Minibinder edits against the UPF0246 protein mma_1385 from Janthinobacterium sp.

Target sequence: MLIVLSPAKTLDYDTPAHTEISSKPDFIKQSAELIKILRQSSPAQIASLMRISDPLASLNANRFAAWSPKFTQKNSKQAMLAFNGDVYEGLDAASMDAKQLAYAQSHIRILSGLYGVLRPLDLMQPYRLEMGTRLANAAGKDLYAFWGNTVTETLNQRIAEQQSEALVNLASEEYFKVVKPALLKAPVITPVFQDWKNGQYKIISFYAKRARGLMARYAATKGIKRPEELKSFDVDGYEFDAAASNEKTWMFRRKVGI

Starting binder, 84 residues: QFFFDVDDDELRRLFDYGDDDADRLFYYLDDDDYERIFDRLREKYNEDNADKLFENFHRNNPDISRSDVERLKRRFKRYLRQFQ

Folding the sequences together gives this model.
């Protein structure tokens, strides 16, 4: 199986990587094109474009100015170790051993507005560019137009190499929209995580995002190759609910919030 | 809608006082909402005084678990380090 994750908005470039194993992003030329466009924007224009504060806009203007197609140990860090958010707290990549890192590099792909699709150990320079950003470019009005079929074709190539039975969607809707399901060479399975709150099961974003990371970590820990093995996911009190599930949507529920 | 622009009064509601609706605010905020809150908190707080801030938050919101408050505090500290 092949797992897709969202990136995170917050990045950690302070903590040293615990591995020297790395690879380079596949779409550096495309990233450079987007950076060229972004560099034409002032911090105020970046704040409006991305709907972010002035301090974040200035931070990102500096990131775009510093970005280089030459990836070095000084300017970059492995993507899975640099992303810092609820998904990546659940993934806990900094505690992964060599076997778990090898699984992640083989079976996980991270969707990115700037890089298209990353392997977890791809060297990544710091950036902010959400996939839903309306950045006008030569291909159209936004990044969905810019990336076109490229992300889907890249996923299909990996699906063919591994004979993946499914694409496991652990990404947000904003990010997964870059993938064209009609062109995919494998069925999509979407795990959904619900918590018992106030007398009913519901999706609670704060918990559900971390659970996506926990499931990706569970797969890496167990060396899961077949999607059916995900139905045994039991981390933090989650369990598969077959009655609430269908062929495409797999419900994982818990009553004990932590 | 309600959290597009976080102001000082909203920060006071979230961190100075407990609110019966705290479960709705905490658990349903998206990443953009938290980022806006962190931006406003950054004007007053840093890594050195963040522990007290989140202790006060937990005291005023006892229905939110200690572990969830610690997760939010770690996210805030990480957010701050981006500007160093």
């Amino acid at each position: 199986m092949l797992i897709v994750l969202s990136p995170a908005k917050t990045l950690d470039y302070d903590t040293p990587a615990h591995t020297e194993i790395s690879s380079k992003p596949d779409f550096i030329k495309q990233s450079a094109e987007l950076i060229k466009i972004l560099r034409q924007s002032s911090p105020a224009q970046i704040a409006s474009l991305m709907r972010i504060s002035d301090p974040l806009a200035s931070l990102n203007a500096n990131r775009f100015a510093a970005w280089s197609p030459k990836f070095t140990q000084k300017n970059s860090k492995q993507a899975m170790l640099a992303f810092n958010g609820d998904v990546y707290e659940g993934l806990d990549a900094a505690s992964m051993d060599a076997k778990q890192l090898a699984y992640a590099q083989s079976h996980i792909r991270i969707l990115s507005g700037l890089y298209g699709v990353l392997r977890p150990l791809d060297l990544m320079q710091p950036y902010r560019l959400e996939m839903g950003t309306r950045l006008a470019n030569a291909a159209g009005k936004d990044l969905y137009a810019f990336w076109g079929n490229t992300v889907t074709e890249t996923l299909n190539q990996r699906i063919a190499e591994q004979q993946s039975e499914a694409l496991v969607n652990l990404a947000s809707e904003e990010y997964f929209k870059v993938v064209k399901p009609a062109l995919l060479k494998a069925p999509v399975i979407t795990p959904v995580f619900q918590d018992w709150k106030n007398g009913q099961y519901k999706i609670i974003s704060f918990y559900a995002k971390r659970a996506r990371g926990l499931m990706a970590r569970y797969a890496a820990t167990k060396g899961i190759k077949r999607p059916e093995e995900l139905k045994s996911f039991d981390v933090d009190g989650y369990e598969f609910d077959a009655a609430a599930s269908n062929e495409k949507t797999w419900m994982f529920r818990r009553k004990v919030g932590i | 809608q309600f959290f597009f622009d976080v102001d000082d009064d909203e920060l006071r509601r979230l961190f100075d006082y407990g609110d019966d609706d705290a479960d709705r605010l905490f658990y349903y905020l998206d990443d953009d909402d938290y980022e806006r809150i962190f931006d406003r908190l950054r004007e007053k707080y840093n890594e050195d005084n963040a522990d007290k801030l989140f202790e006060n938050f937990h005291r005023n919101n006892p229905d939110i678990s200690r572990s969830d408050v610690e997760r939010l505090k770690r996210r805030f500290k990480r957010y701050l380090r981006q500007f160093q």

All structures and outcomes here were predicted by computation, and none was tested in an experiment.

Trial 1. The starting binder, as baseline, received S65A/R74L/R75H/Q82E. Its S65 had no lasting target contact, while R74 and R75 formed salt bridges with target E89 and D86, respectively. Q82 lay against target T10 and hydrogen-bonded to R63 and the L11 backbone. With these edits in place, the binder roughly matched the baseline in predicted binding, and they were not kept. L74 lost its contact, but H75 hydrogen-bonded to both acids, and E82 kept the backbone bond while pairing with R63. Gains and losses may have cancelled.

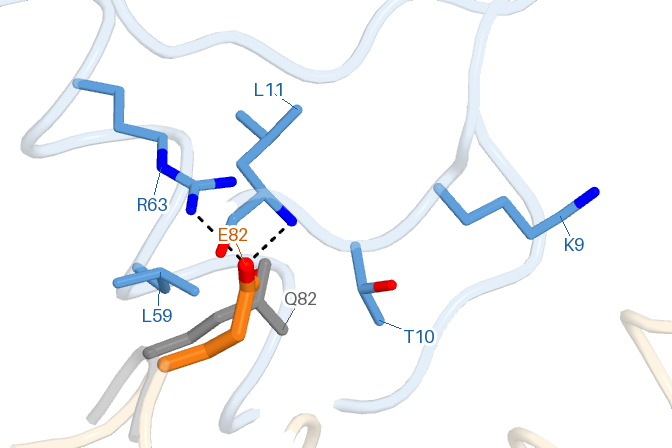
Binder edit Q82E, old side chain in gray and new in orange, with target K9, T10, L11, L59 and R63 in blue. These views use one predicted model apiece and draw its polar contacts as dashes; the discussion ignores those that don't recur across predictions.

Trial 2. The edits were D31S/E35R/R74Y/R81Y. Binder D31, E35 and R74 had formed salt bridges with target K209, R128 and E89, respectively, and R81 had grazed target D14. This variant's predicted binding was far weaker than the baseline's. It had no reliable bound structure. Removing three charge pairs and putting an arginine near target R128 could explain this, though no edit was isolated.

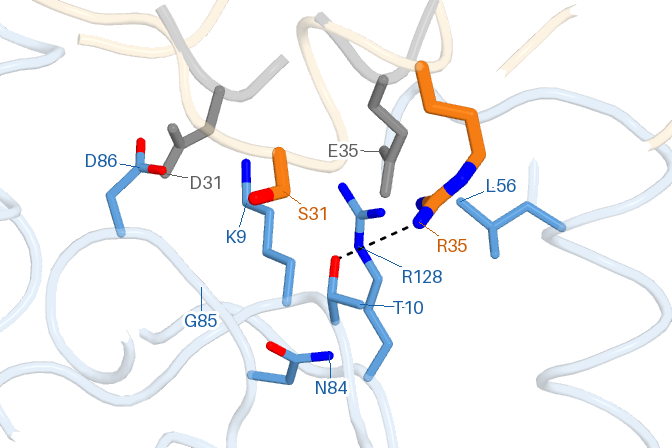
E35R and D31S, with target K9, L56, D86 and R128.

Trial 3. In L29Y/D68E/R81T/Q82M, binder L29 and R81 had been marginal contacts of target S205 and D14. Binder D68 had rested against target F206 and Y207, hydrogen-bonding to the latter, and Q82 had bonded to target L11 and R63. Relative to the baseline, the edits made the modelled interaction much weaker. The binder could not be placed with confidence. Methionine lacks glutamine's hydrogen-bonding groups, and glutamate may have been too long at 68, but neither explanation was tested separately.

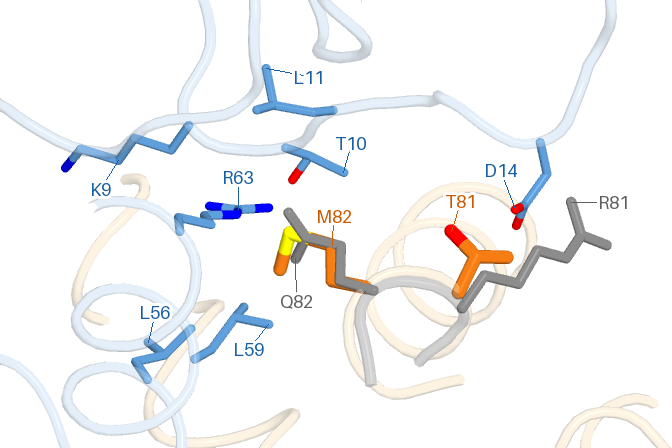
Q82M and R81T, with target T10, L11, D14 and R63.

Trial 4. Y27T replaced a binder loop tyrosine that had leaned on target K197, I204 and Y207 and hydrogen-bonded to Y207. Predicted binding stayed about where it was, and the baseline was unchanged. T27 only brushed K197 and I204, which suggested that the ring and its hydrogen bond added little in the starting design.

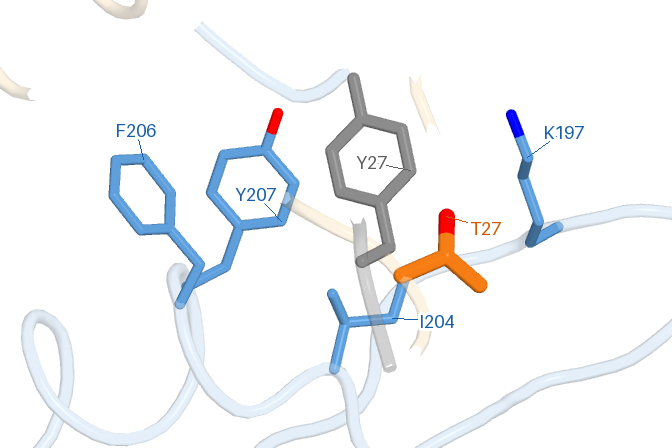
Y27T, with target K197, I204, F206 and Y207.

Trial 5. E35R/R71Q/R75M/R78Y changed four charged binder residues. E35 had paired with target R128, R71 with target D86 and E89, R75 with target D86, and R78 with target D12 and D14. Introduced into the baseline, the set greatly loosened predicted binding. No dependable complex emerged. Losing so many salt bridges together was a plausible cause, with each edit's share unknown.

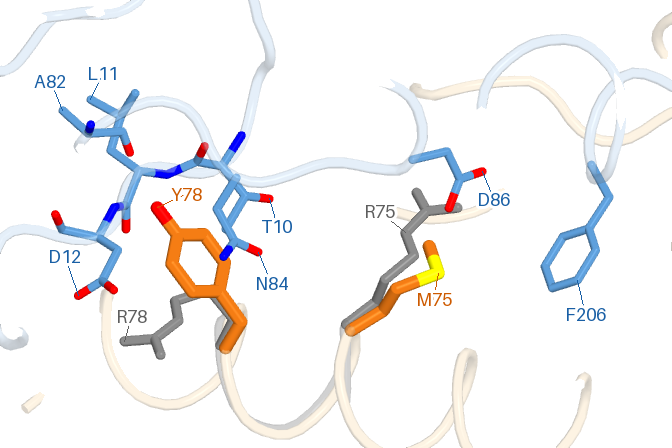
R78Y and R75M, with the variant overlaid on the earlier design's pose, near target T10, D12, N84 and D86.

Trial 6. Q82F replaced the binder's helix 5 glutamine, which had touched target T10 and hydrogen-bonded to R63 and the L11 backbone. Compared with the baseline, it made the design a far poorer predicted binder. F82 contacted target T10 and L59 but made neither hydrogen bond, and neighboring binder F83 lost its contact with L59. Since glutamate had kept polar contacts here in trial 1, the site appeared to need hydrogen bonding more than hydrophobic bulk.

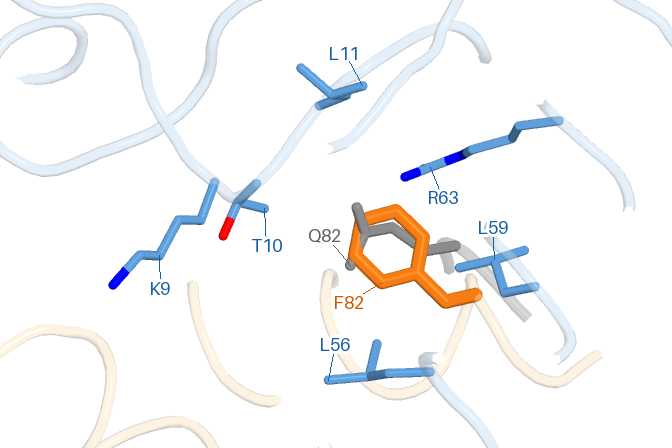
Q82F, with target T10, L11, L59 and R63.

Trial 7. The edits were D23Y/R36Y/D68N/R71K. Binder D23 had paired with target K197, and R36 had skimmed target R51. Binder D68 had hydrogen-bonded to target Y207, and R71 to the target F206 backbone, besides pairing with D86 and E89. With these edits in place, the binder fell far short of the baseline in predicted binding. Its position on the target was uncertain, so contacts could not show whether the two conservative swaps or the new tyrosines were responsible.

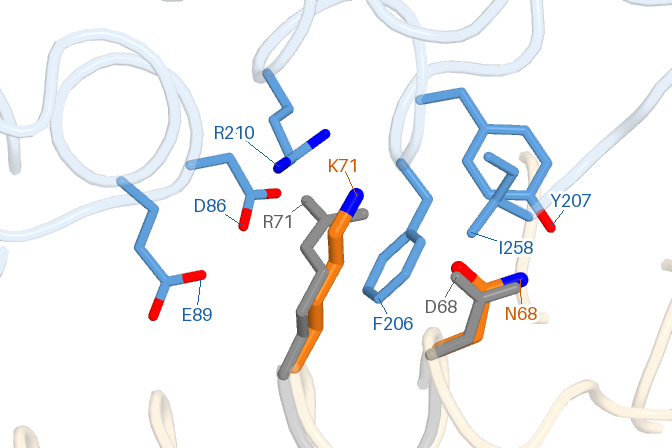
R71K and D68N, with the variant overlaid on the earlier design's pose, near target D86, E89, F206 and Y207.

Trial 8. D68L/R71D/Y79N/F83L altered both ends of binder helix 5. D68 and R71 had lain against target F206, bonding to Y207 and to D86 and E89, respectively. Binder Y79 had touched target L56, and F83 had covered P55, L56 and L59. The variant's computed binding was weaker than the baseline's. L68 lost the hydrogen bond to Y207, but D71 supplied one, giving up position 71's salt bridges. N79 lost contact, while L83 retained all three partners. The replacement bond may have limited the damage.

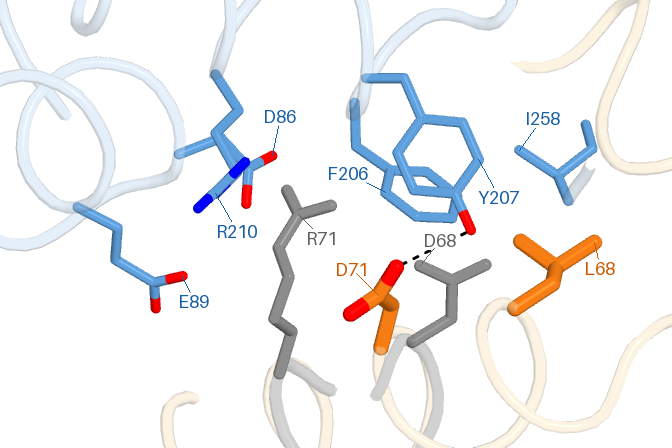
R71D and D68L, with target D86, E89, F206 and Y207.

Trial 9. R42V changed a binder helix 3 residue that had only just reached target P55. Relative to the baseline, it made the predicted interaction weaker. V42 made no lasting contact, and the binder shifted, with its F26 leaving target F206 and its L29 meeting that ring. So small a lost contact did not explain the result, though valine's low helix propensity may have mattered.

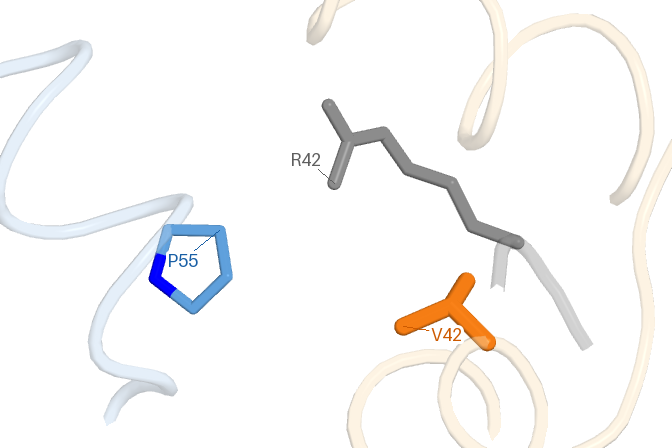
R42V, with target P55.

Trial 10. The edits were Y27R/E35D/Y79F/F83Q. Binder Y27 had contacted target K197, I204 and Y207, and E35 had paired with target R128. Binder Y79 and F83 had both rested on target L56, with F83 also reaching P55 and L59. Predicted binding dropped steeply. No trustworthy bound arrangement was found. A polar residue on the hydrophobic patch and a positive charge near target K197 were both possible causes.

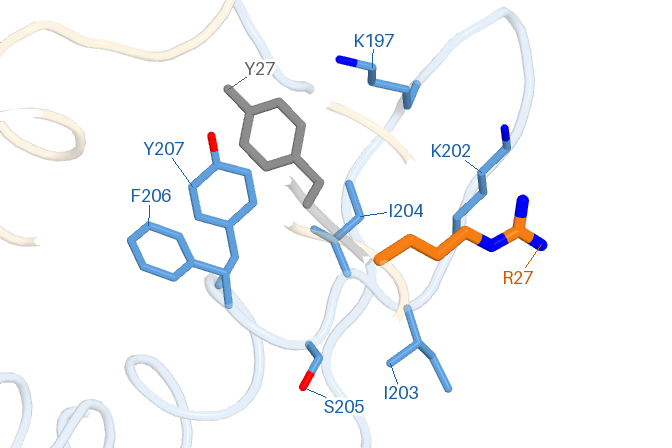
Y27R, with target K197, K202, I204, F206 and Y207.

Trial 11. In F26L/D68L/R74V/F83K, binder F26 and D68 had touched target F206, and D68 had bonded to Y207. Binder R74 had paired with target E89, and F83 had covered target P55, L56 and L59. Built into the baseline, these edits loosened modelled binding severely. The binding mode was unresolved. Lysine probably suited the hydrophobic patch poorly, and unlike trial 8, no new aspartate was available to stand in for D68.

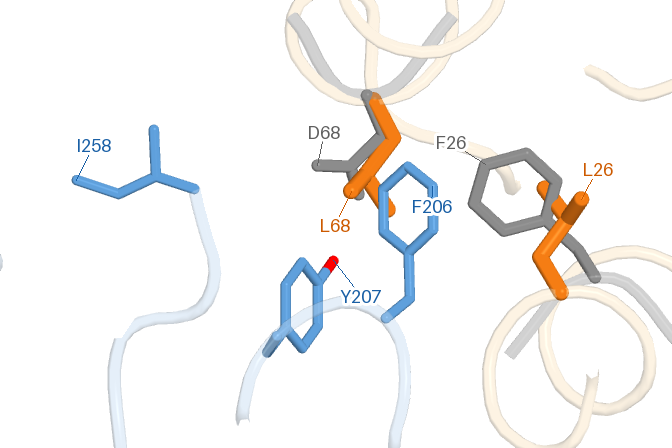
D68L and F26L, with the variant overlaid on the earlier design's pose, near target F206, Y207 and I258.

Trial 12. R71Q was made alone. Binder R71 had paired with target D86 and E89 and bonded to the F206 backbone, but had also pressed against positively charged target R210. Relative to the baseline, the edit made the design a better predicted binder, and it became the new baseline. Q71 hydrogen-bonded to D86 and still lay against F206. The binder's Y27 gained backbone-to-backbone hydrogen bonds with target S205 and F206, and its Y28 reached target I204, although its R78 lost target T10 and D12. Relieving repulsion from R210 while staying polar may have let the loop settle. In trial 5, the accompanying edits had presumably masked any such benefit.

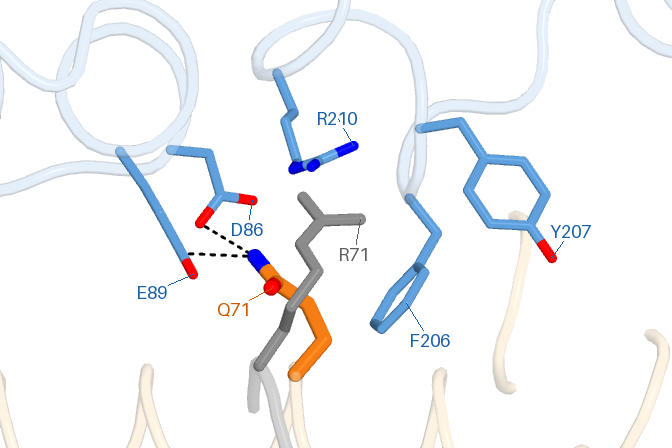
R71Q, with target D86, E89, F206, Y207 and R210.

Trial 13. D68A trimmed the binder aspartate that had rested on target F206 and Y207 and hydrogen-bonded to Y207. With it in place, the binder greatly underperformed the new baseline in predicted binding. A68 hardly reached either ring, and binder Y27 and R75 lost their hydrogen bonds to the backbone of this target segment. D68 therefore seemed to steady a wider network, consistent with the poorer predictions for every earlier set that replaced it.

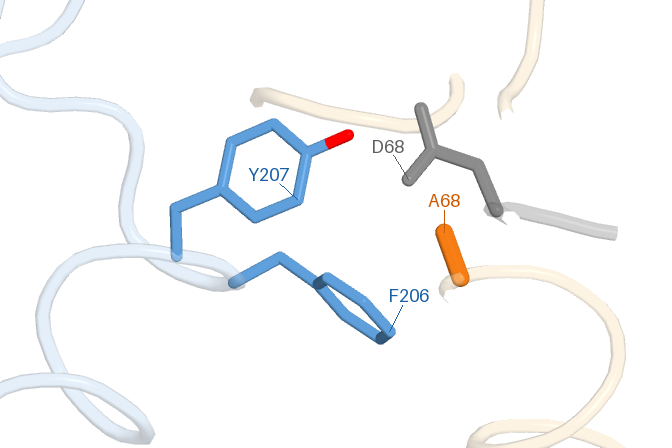
D68A, with target F206 and Y207.

Trial 14. Y27E replaced the binder tyrosine, which by then lay along target I204, F206 and Y207 and made backbone bonds to S205 and F206. This variant's predicted binding was weaker than the baseline's. E27 touched target K197 and paired with K202, but the backbone bonds disappeared, as did binder Y28's contact with I204. The salt bridge apparently did not make up for them. Threonine may have been tolerated in trial 4 because that baseline had no such backbone bonds to lose.

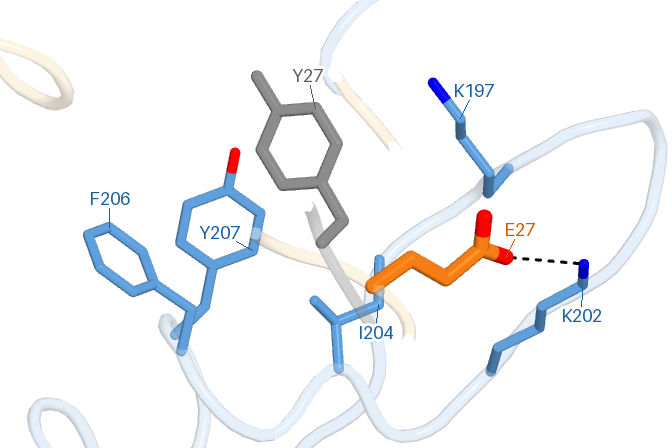
Y27E, with target K197, K202, I204, F206 and Y207.

Trial 15. F83I changed the binder ring that sat on target P55 and L56. Relative to the baseline, it made the computed interaction far weaker. The variant had no convincing placement on the target. Hydrophobicity alone thus seemed insufficient. Leucine had retained the contacts in trial 8, so isoleucine's branching near the backbone may have fitted the helix end or the patch badly.

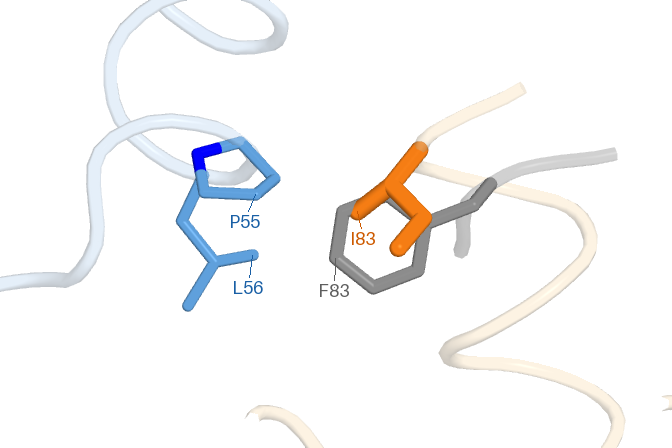
F83I, with target P55 and L56.

Trial 16. The edits were F3D/F26I/Y27D/R75K. Binder F3 had no lasting target contact, F26 had touched target F206, and Y27 had made backbone bonds to target S205 and F206. Binder R75 had paired with target D86 and bonded to the F206 backbone. Predicted binding went down sharply. D3 stayed off the interface, I26 still touched F206, and D27 paired with target K197. K75 kept its salt bridge, but positions 27 and 75 both lost their bonds to the target backbone. That echoed trial 14 and was a likely contributor.

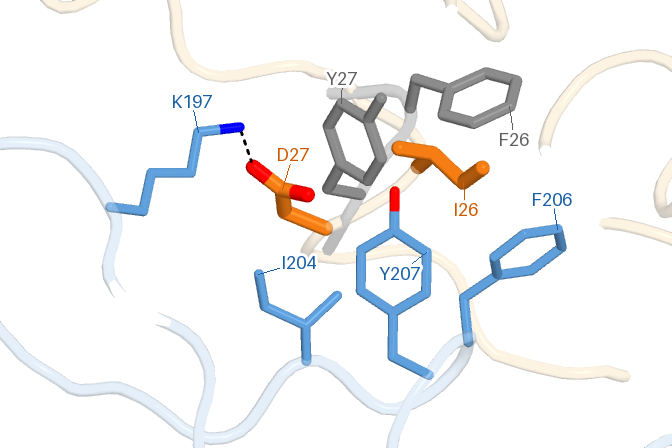
Y27D and F26I, with target K197, I204, F206 and Y207.

Trial 17. In F26I/Y34F/S65P/Q84R, binder F26 had rested on target F206, which Y34 only grazed. Binder S65 had no lasting target contact, and Q84 had brushed target D14. Added to the baseline, the edits tightened predicted binding and were kept. I26 made only slight contact with F206, but F34 settled against it. P65 stayed off the interface, and R84 formed a salt bridge with D14. The ring contact and the charge pair were plausible contributors, though no edit could be credited alone.

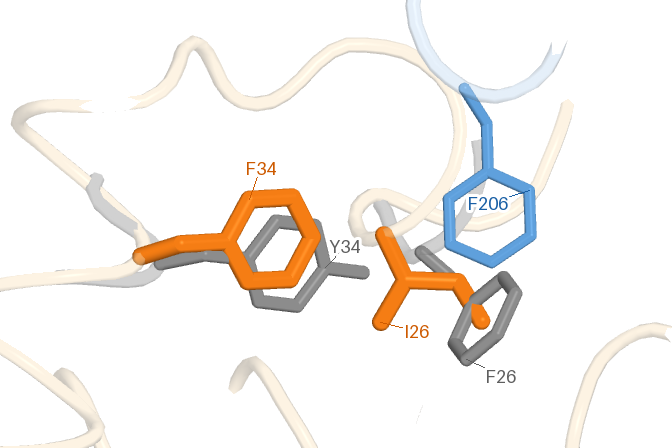
F26I and Y34F, with target F206.

The best design carried F26I/Y34F/S65P/R71Q/Q84R. It was predicted to bind far better than the starting binder, with a confidently modelled interface.

Final sequence: QFFFDVDDDELRRLFDYGDDDADRLIYYLDDDDFERIFDRLREKYNEDNADKLFENFHRNNPDIPRSDVEQLKRRFKRYLRQFR

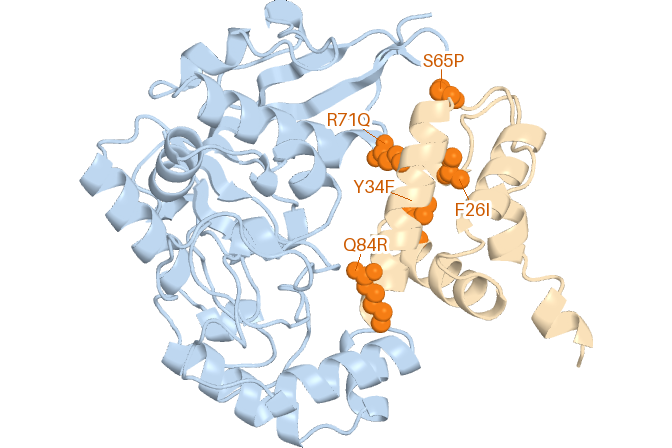
The whole final complex, with the target in pale blue, the binder in pale orange and side chains that differ from the start as orange spheres.

Overall, the predictions favored a binder that surrounded target F206 and hydrogen-bonded to the backbone around it. Binder Y27, F34, D68, Q71, L72 and R75 all met that ring. Single edits supported aspartate over alanine at 68, glutamine over arginine at 71 near target R210, and tyrosine over glutamate at 27. At the other end of helix 5, the predictions favored a hydrogen-bonding side chain at binder position 82, facing target L11 and R63, and phenylalanine at 83 on target P55 and L56, with binder Y79 alongside.

Complementary charges completed the modelled interface, although their individual value was not isolated. Binder D31, D32 and E35 paired with target K9, R128 and K209, while binder R74, R75, R78 and R84 paired with target D86, E89 and D14. The predictions argued against an aromatic ring at binder position 82, isoleucine at 83, valine at 42, removing several salt bridges at once, and trading the backbone bonds at 27 for a new charge pair.